Scientist: This site on Spo0A, the bacterial sporulation initiation factor, asks a binder to cover nonpolar helical surfaces while accommodating the charged side chains around them.

The target sequence is: MNQFKKILKKIAKKEGIRVEDVYREMQTAIDAGYYNPDPSIQAAWEKIPLACGKPKPEDVIAYCVKQIKI

The starting minibinder, 85 residues long, is: SKKELLKILEEILSGYFKNETNPVVRYRAMKIFFEVLAEVLNLSSDIEEEVRKFLDDLEKNFSGYDDLEKSFKSFSKIIKLLEKQ

Predicted complex (target, then binder):
């Protein structure tokens, strides 16, 4: 959690943008994939644990880490 | 599963290409997403370099439907490398 925010700050500095902009760009990409109505795609999204509402960057990243490191 | 992970990542890429009309904005969002992912996963330099090459190819070659399909094939290679880590 703190490490995730630290990483966002690192990427923001590298890209020359604000941390909020990094988070927003990640959310924009996630939204584009999330709102695909294909049932097989929606079934895959349902596997990601969500804290609230639609998937957020921390939800997707945590899922990716879980899938790769387990 | 890694197969489900691949499906999610491919859909993020594919859906973004369909929804965003500005090609610079499309590639920047994907670049940022995968840079964050690579940092969180502490990927080896070999995998980081392949991700960078993939994103660079996407930015340069995104003008036609053939380029998108080539990008997805290259993306699958990155996922296979992630599986070996």
């Amino acid at each position: 959690m703190n490490q995730f925010k630290k990483i966002l700050k690192k990427i923001a500095k590298k890209e020359g943008i604000r941390v909020e902009d990094v988070y927003r760009e990640m959310q924009t990409a996630i939204d584009a994939g999330y709102y695909n109505p294909d049932p097989s795609i929606q079934a895959a999204w349902e596997k990601i644990p969500l804290a609230c509402g639609k998937p957020k960057p921390e939800d997707v990243i945590a899922y990716c880490v879980k899938q790769i490191k387990i | 599963s890694k197969k489900e992970l691949l499906k999610i990542l491919e859909e993020i890429l594919s859906g973004y290409f369909k929804n965003e009309t500005n090609p610079v904005v499309r590639y920047r969002a994907m670049k940022i997403f995968f840079e964050v992912l690579a940092e969180v996963l502490n990927l080896s330099s070999d995998i980081e370099e392949e991700v960078r090459k993939f994103l660079d190819d996407l930015e340069k070659n995104f003008s036609g439907y053939d380029d998108l399909e080539k990008s997805f094939k290259s993306f699958s290679k990155i996922i296979k490398l992630l599986e070996k880590q």

How does it meet that surface?

Colleague: Mostly through its first two helices. The binder's L5, I8, I12, F33, V36, L37 and V40 supply nonpolar contacts, while its K31, E35 and E39 form salt bridges. All the structures here, and every gain, loss or tie, are computed estimates rather than measurements. Each mutant is built on the working design, the best one so far, and compared with it.

Scientist: Is I32V+F33I+E35D expected to increase the affinity of the binder for the target?

Colleague: No; a decrease is expected. In binder helix 2, I32 rests against target E15, V22 and E25, F33 covers target M26, I30, V60 and I61, and E35 pairs with target K14. The mutant cannot be placed reliably, so its contacts are unknown. The smaller side chains may fall short of their partners, but no single edit can be blamed.

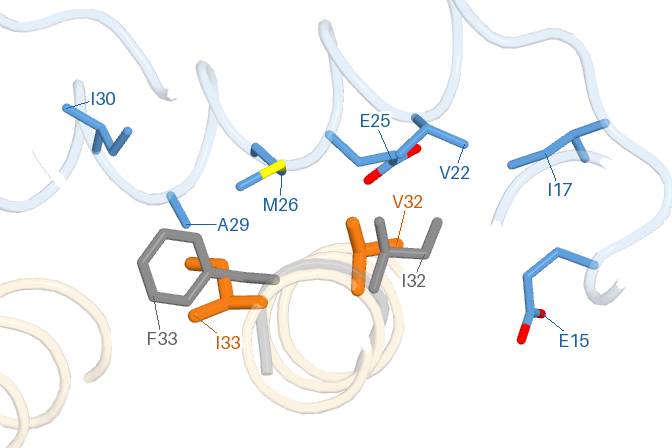
I32V and F33I near target V22, E25, M26 and I30, with old side chains gray, new ones orange and target residues blue. Each close-up shows one of several predicted models, with close polar atoms joined by dashes; a bond that most other predictions lack is treated as absent in the text.

Scientist: Would A29L help or hurt the interaction with the target?

Colleague: Hurt, the prediction says. The binder's A29, in helix 2, faces the target's own A29, and with leucine there is no dependable bound arrangement. Two facing alanines let helices approach closely, so leucine may simply be too large for the gap.

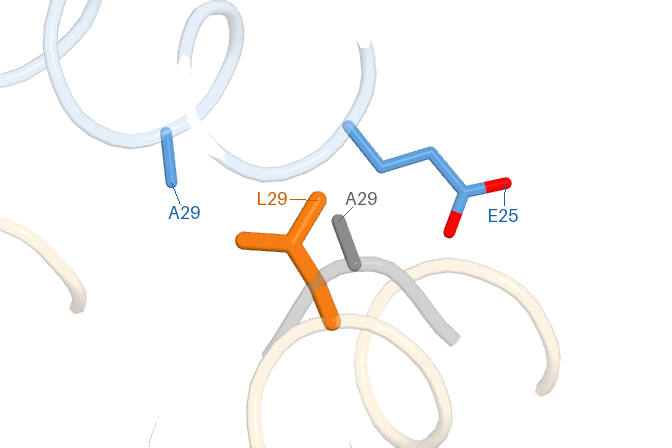
The binder's A29L beside target E25 and A29.

Scientist: I'm thinking about K7R for the binder. Worth it?

Colleague: Not for binding; no change is expected. K7 in binder helix 1 lies against target A44, whereas arginine only grazes target S40. Binder K2 also picks up target I68. The positive charge is preserved, and these peripheral contacts seem interchangeable.

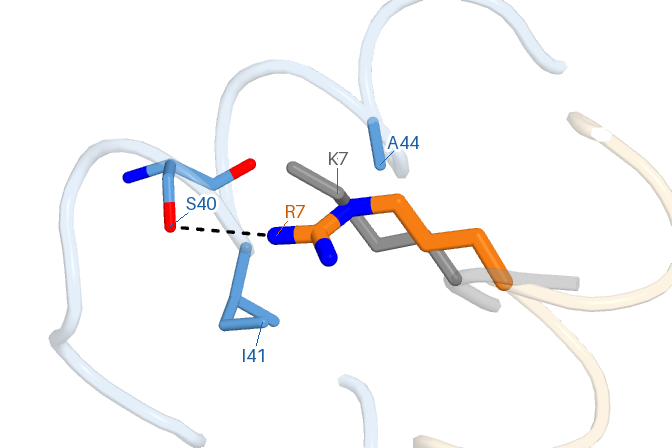
K7R with target S40, I41 and A44.

Scientist: How does E35M+L37Y+L41V change affinity for the target?

Colleague: It is predicted to lower it, so the start remains the working design. Methionine cannot keep binder E35's salt bridge to target K14. Tyrosine adds bulk and a hydroxyl where binder L37 meets target I61 and C64, and valine shortens the loop residue covering target V65 and I68. Any of these could matter, and the modelled complex is too uncertain to say which.

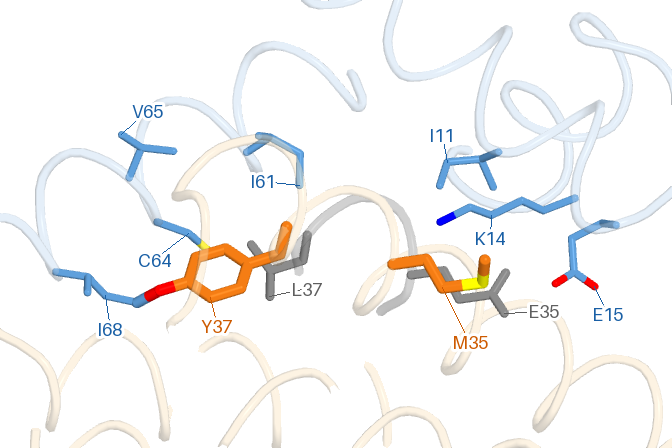
E35M and L37Y near target K14, E15, I61 and C64.

Scientist: Is E11S likely to be harmful to binding?

Colleague: No, it is predicted to be beneficial. Serine in binder helix 1 keeps glutamate's contacts with target G33 and I41 and adds a hydrogen bond to target W45. A small, neutral hydroxyl plausibly suits this spot better than a carboxylate, which is costly to shield from water. Nearby, binder E4 loses its hydrogen bond to target Y63 while the helix gains some packing. E11S enters the working design.

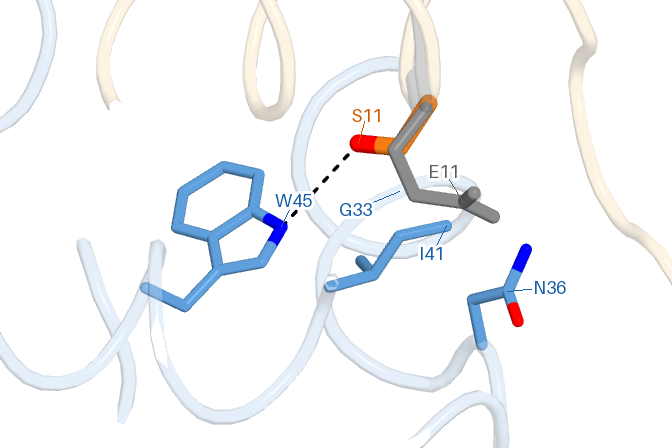
E11S among target G33, N36, I41 and W45.

Scientist: Is K18N+L41K+L82M expected to increase affinity?

Colleague: No; a decrease is expected. Binder position 18 has no lasting contact either way. Binder L41 covers target V65 and I68 and makes a backbone hydrogen bond to target K69, and lysine keeps none of that. In binder helix 4, methionine only skims target I68, which L82 lies against. Uncovering this nonpolar patch is the likely cost, though the edits are not separated.

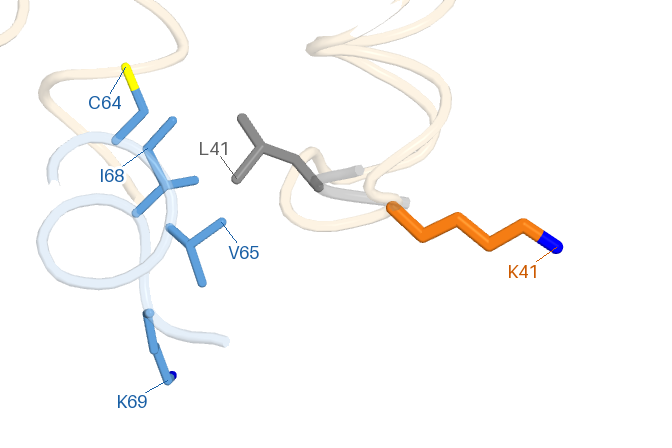
L41K near target C64, V65, I68 and K69.

Scientist: Would E35K help or hurt?

Colleague: Neither, really, as modelled. Binder E35 pairs with target K14 but sits near the like charge of target E15, and lysine pairs with E15 instead. Binder K7 and Y16 lose some contacts too. With both charges on offer, the target seems to accept either sign here.

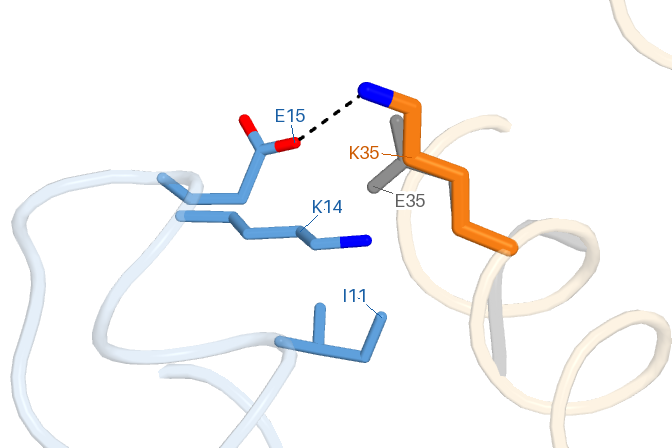
E35K beside target I11, K14 and E15.

Scientist: What about E4D? Worth it?

Colleague: Not for binding; no change is expected. Early in binder helix 1, aspartate stays against target A44 and K47 and forms a salt bridge with the latter. Binder R28 also pairs with target E25, but binder L5 and Y16 lose contacts. These may cancel, and exposed salt bridges often contribute little.

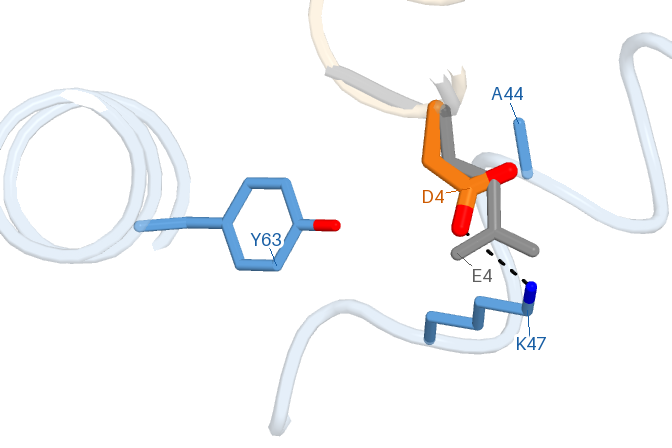
E4D with target A44, K47 and Y63.

Scientist: How does K2S change affinity?

Colleague: It probably leaves it unchanged, going by the prediction. Binder K2 only brushes target Q67, and serine has no consistent partner. Binder E4 slips off target A44, but there is apparently little to lose.

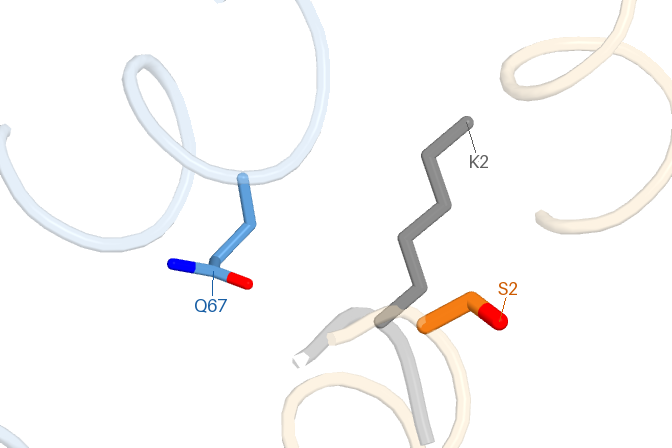
K2S near target Q67.

Scientist: Is F17Y likely to be harmful to binding?

Colleague: No, it is predicted to be neutral. F17 in binder helix 1 touches target T28 and A32, while tyrosine holds no regular contact. That suggests this packing contributes little.

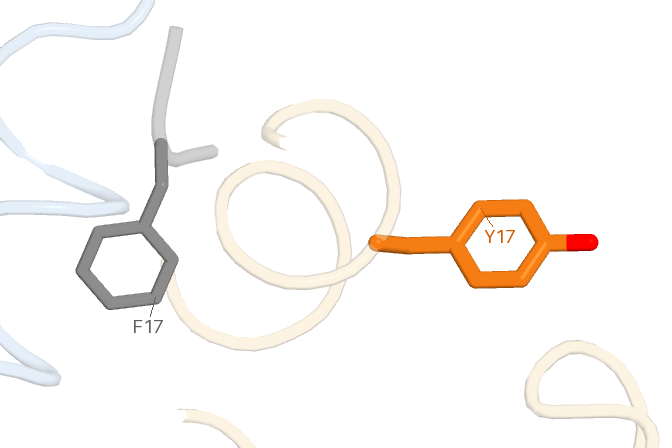
F17Y, with the old binder laid onto the new pose and no target residue close enough to draw.

Scientist: Is I8Y+S11F+V36D expected to increase affinity?

Colleague: No; a large decrease is expected, and no trustworthy complex emerges. Binder I8 fits among target A44, W45, I48 and Y63, where tyrosine may crowd. Phenylalanine cannot make binder S11's hydrogen bond to target W45. Aspartate puts a charge where binder V36 meets the nonpolar target residues L8, I11 and M26. Each is a plausible penalty, but their shares are unknown.

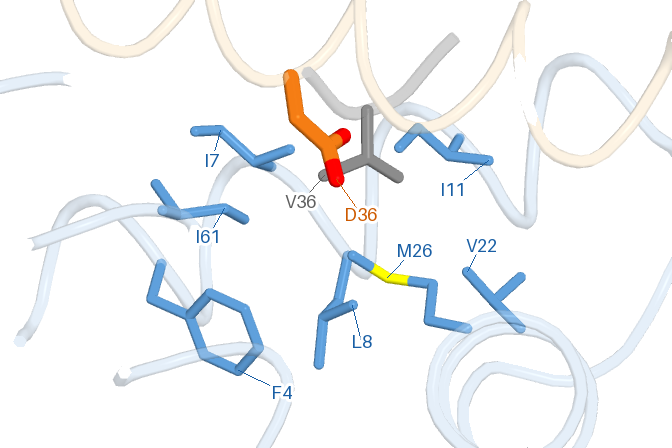
V36D among target F4, I7, L8, I11 and M26.

Scientist: Would I12M+L37F+E39F help or hurt?

Colleague: Neither, by the computed estimate. Binder M12 keeps target A29 and W45 and also reaches target I30. Binder F37 stays on target C64, exchanging target I61 for I68. Binder F39 still lies along target I7 and K10, without the salt bridge to K10. Taken together, these nonpolar replacements seem tolerated, although gains could be masking losses.

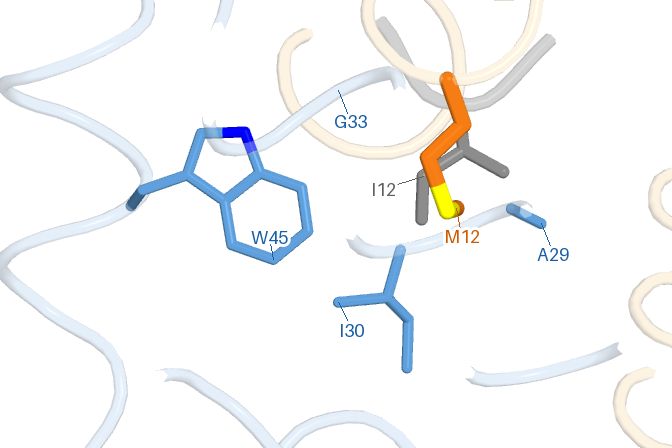
I12M beside target A29, I30, G33 and W45.

Scientist: Is F17S worth making?

Colleague: Not for binding; no change is expected. Serine gives up the ring's contacts with target T28 and A32. As with tyrosine, losing them has no evident cost, so binder position 17 looks dispensable at the interface.

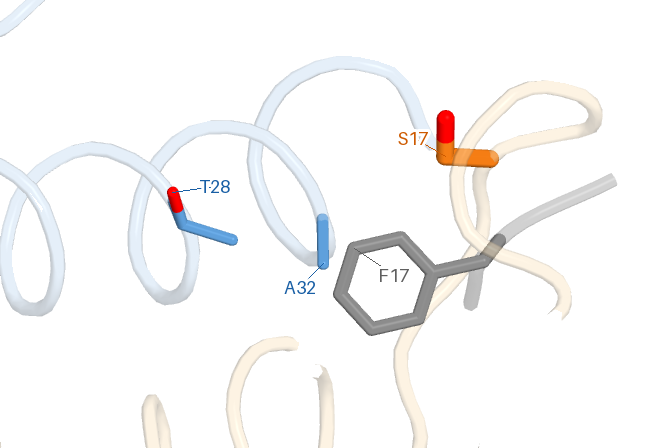
F17S near target T28 and A32.

Scientist: How does I12T change affinity?

Colleague: It probably lowers it, according to the prediction. Threonine in binder helix 1 keeps target A29 but loses target W45, and other contacts along that helix reshuffle. Isoleucine and methionine both reach the tryptophan, so I infer that this position needs a longer nonpolar side chain. The working design still carries only E11S.

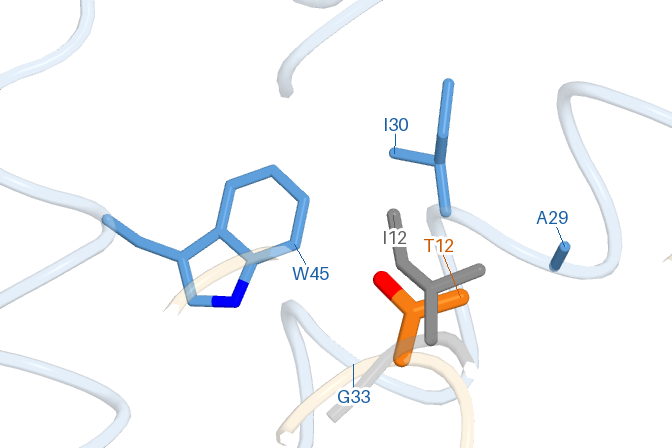
I12T with target A29, I30, G33 and W45.

Scientist: Is F54Q likely to be harmful to binding?

Colleague: No, a benefit is predicted. Neither residue, in binder helix 3, keeps contact with the target, so direct contacts don't explain it. Elsewhere, binder E59 pairs with target K14, and binder A29 and Q85 meet target E25 and I68 respectively, while binder K7 and Y16 lose contacts. Perhaps the helices settle differently. F54Q joins the working design.

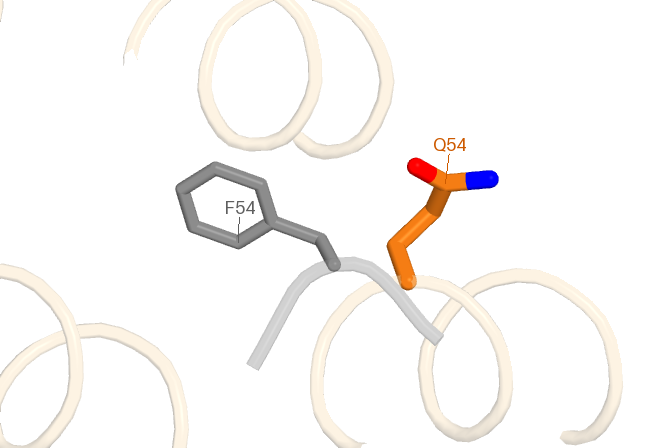
F54Q, with the old binder superimposed on the new pose and no target residue near enough to show.

Scientist: Is E4D+S14V+R28I expected to increase affinity?

Colleague: No; no change is expected. Binder D4 again pairs with target K47. Binder S14 and R28 have only glancing contacts, with target N36 and I17 respectively, and their replacements lose those. Binder Y16 gains packing as binder A29 and I32 shed some, which may even out.

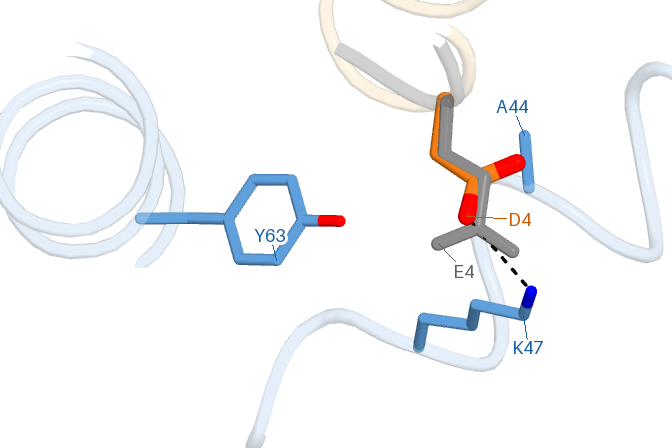
E4D beside target A44, K47 and Y63.

Scientist: Would A29V+I32R+E39Q help or hurt?

Colleague: Help, the prediction says, so all three are kept. Binder I32 offers only hydrocarbon to target E15, V22 and E25, whereas arginine forms salt bridges with both glutamates and touches target I17. Binder V29, smaller than the leucine considered earlier, keeps target E25 but loses T28. Binder Q39 keeps target I7 but loses K10, and binder F33 and E59 also give up contacts. Charge matching by arginine is an appealing explanation, but no mutant isolates it.

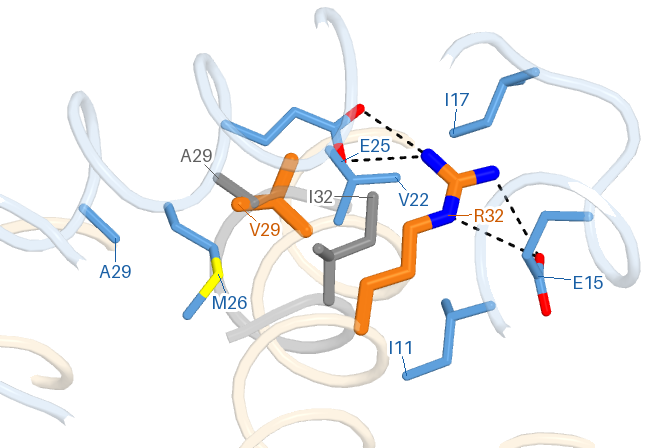
I32R and A29V near target E15, I17, V22 and E25.

Scientist: Which design comes out best overall?

Colleague: The one carrying E11S+A29V+I32R+E39Q+F54Q. It is predicted to bind far better than the start, with a confidently modelled interface.

Its sequence is: SKKELLKILESILSGYFKNETNPVVRYRVMKRFFEVLAQVLNLSSDIEEEVRKQLDDLEKNFSGYDDLEKSFKSFSKIIKLLEKQ

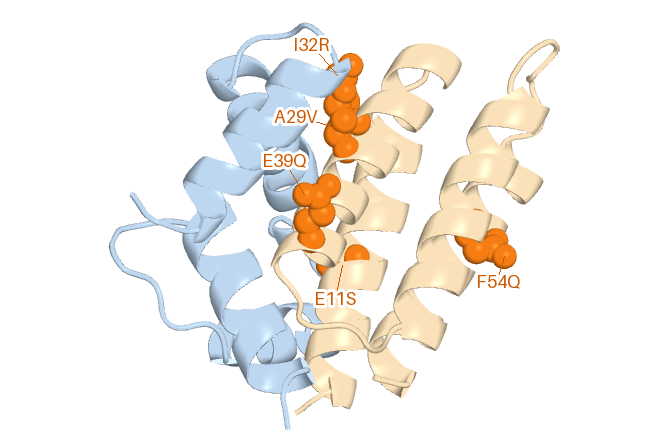
The whole final complex, with the target pale blue, the binder pale orange and side chains that differ from the start as orange spheres.

Scientist: So what does this target want from a binder?

Colleague: The predictions favor a nonpolar core. Binder L5, I8 and I12 cover the surface around target W45 and Y63, binder F33, V36, L37 and V40 cover that around target I7, M26 and I61, and binder L41 shields target V65 and I68. They also favor a small hydrogen-bonding serine at binder position 11 and, less certainly, arginine at 32 between target E15 and E25. Glutamine at binder position 54 appears to help indirectly, while 2, 4, 7 and 17 tolerate the edits tried and 35 takes either charge.

They argue against leucine at binder position 29 and a short polar residue at 12. On the evidence of combined edits only, they also discourage charge at 36 or 41, aromatic bulk at 8 or 11, and a smaller side chain at 33.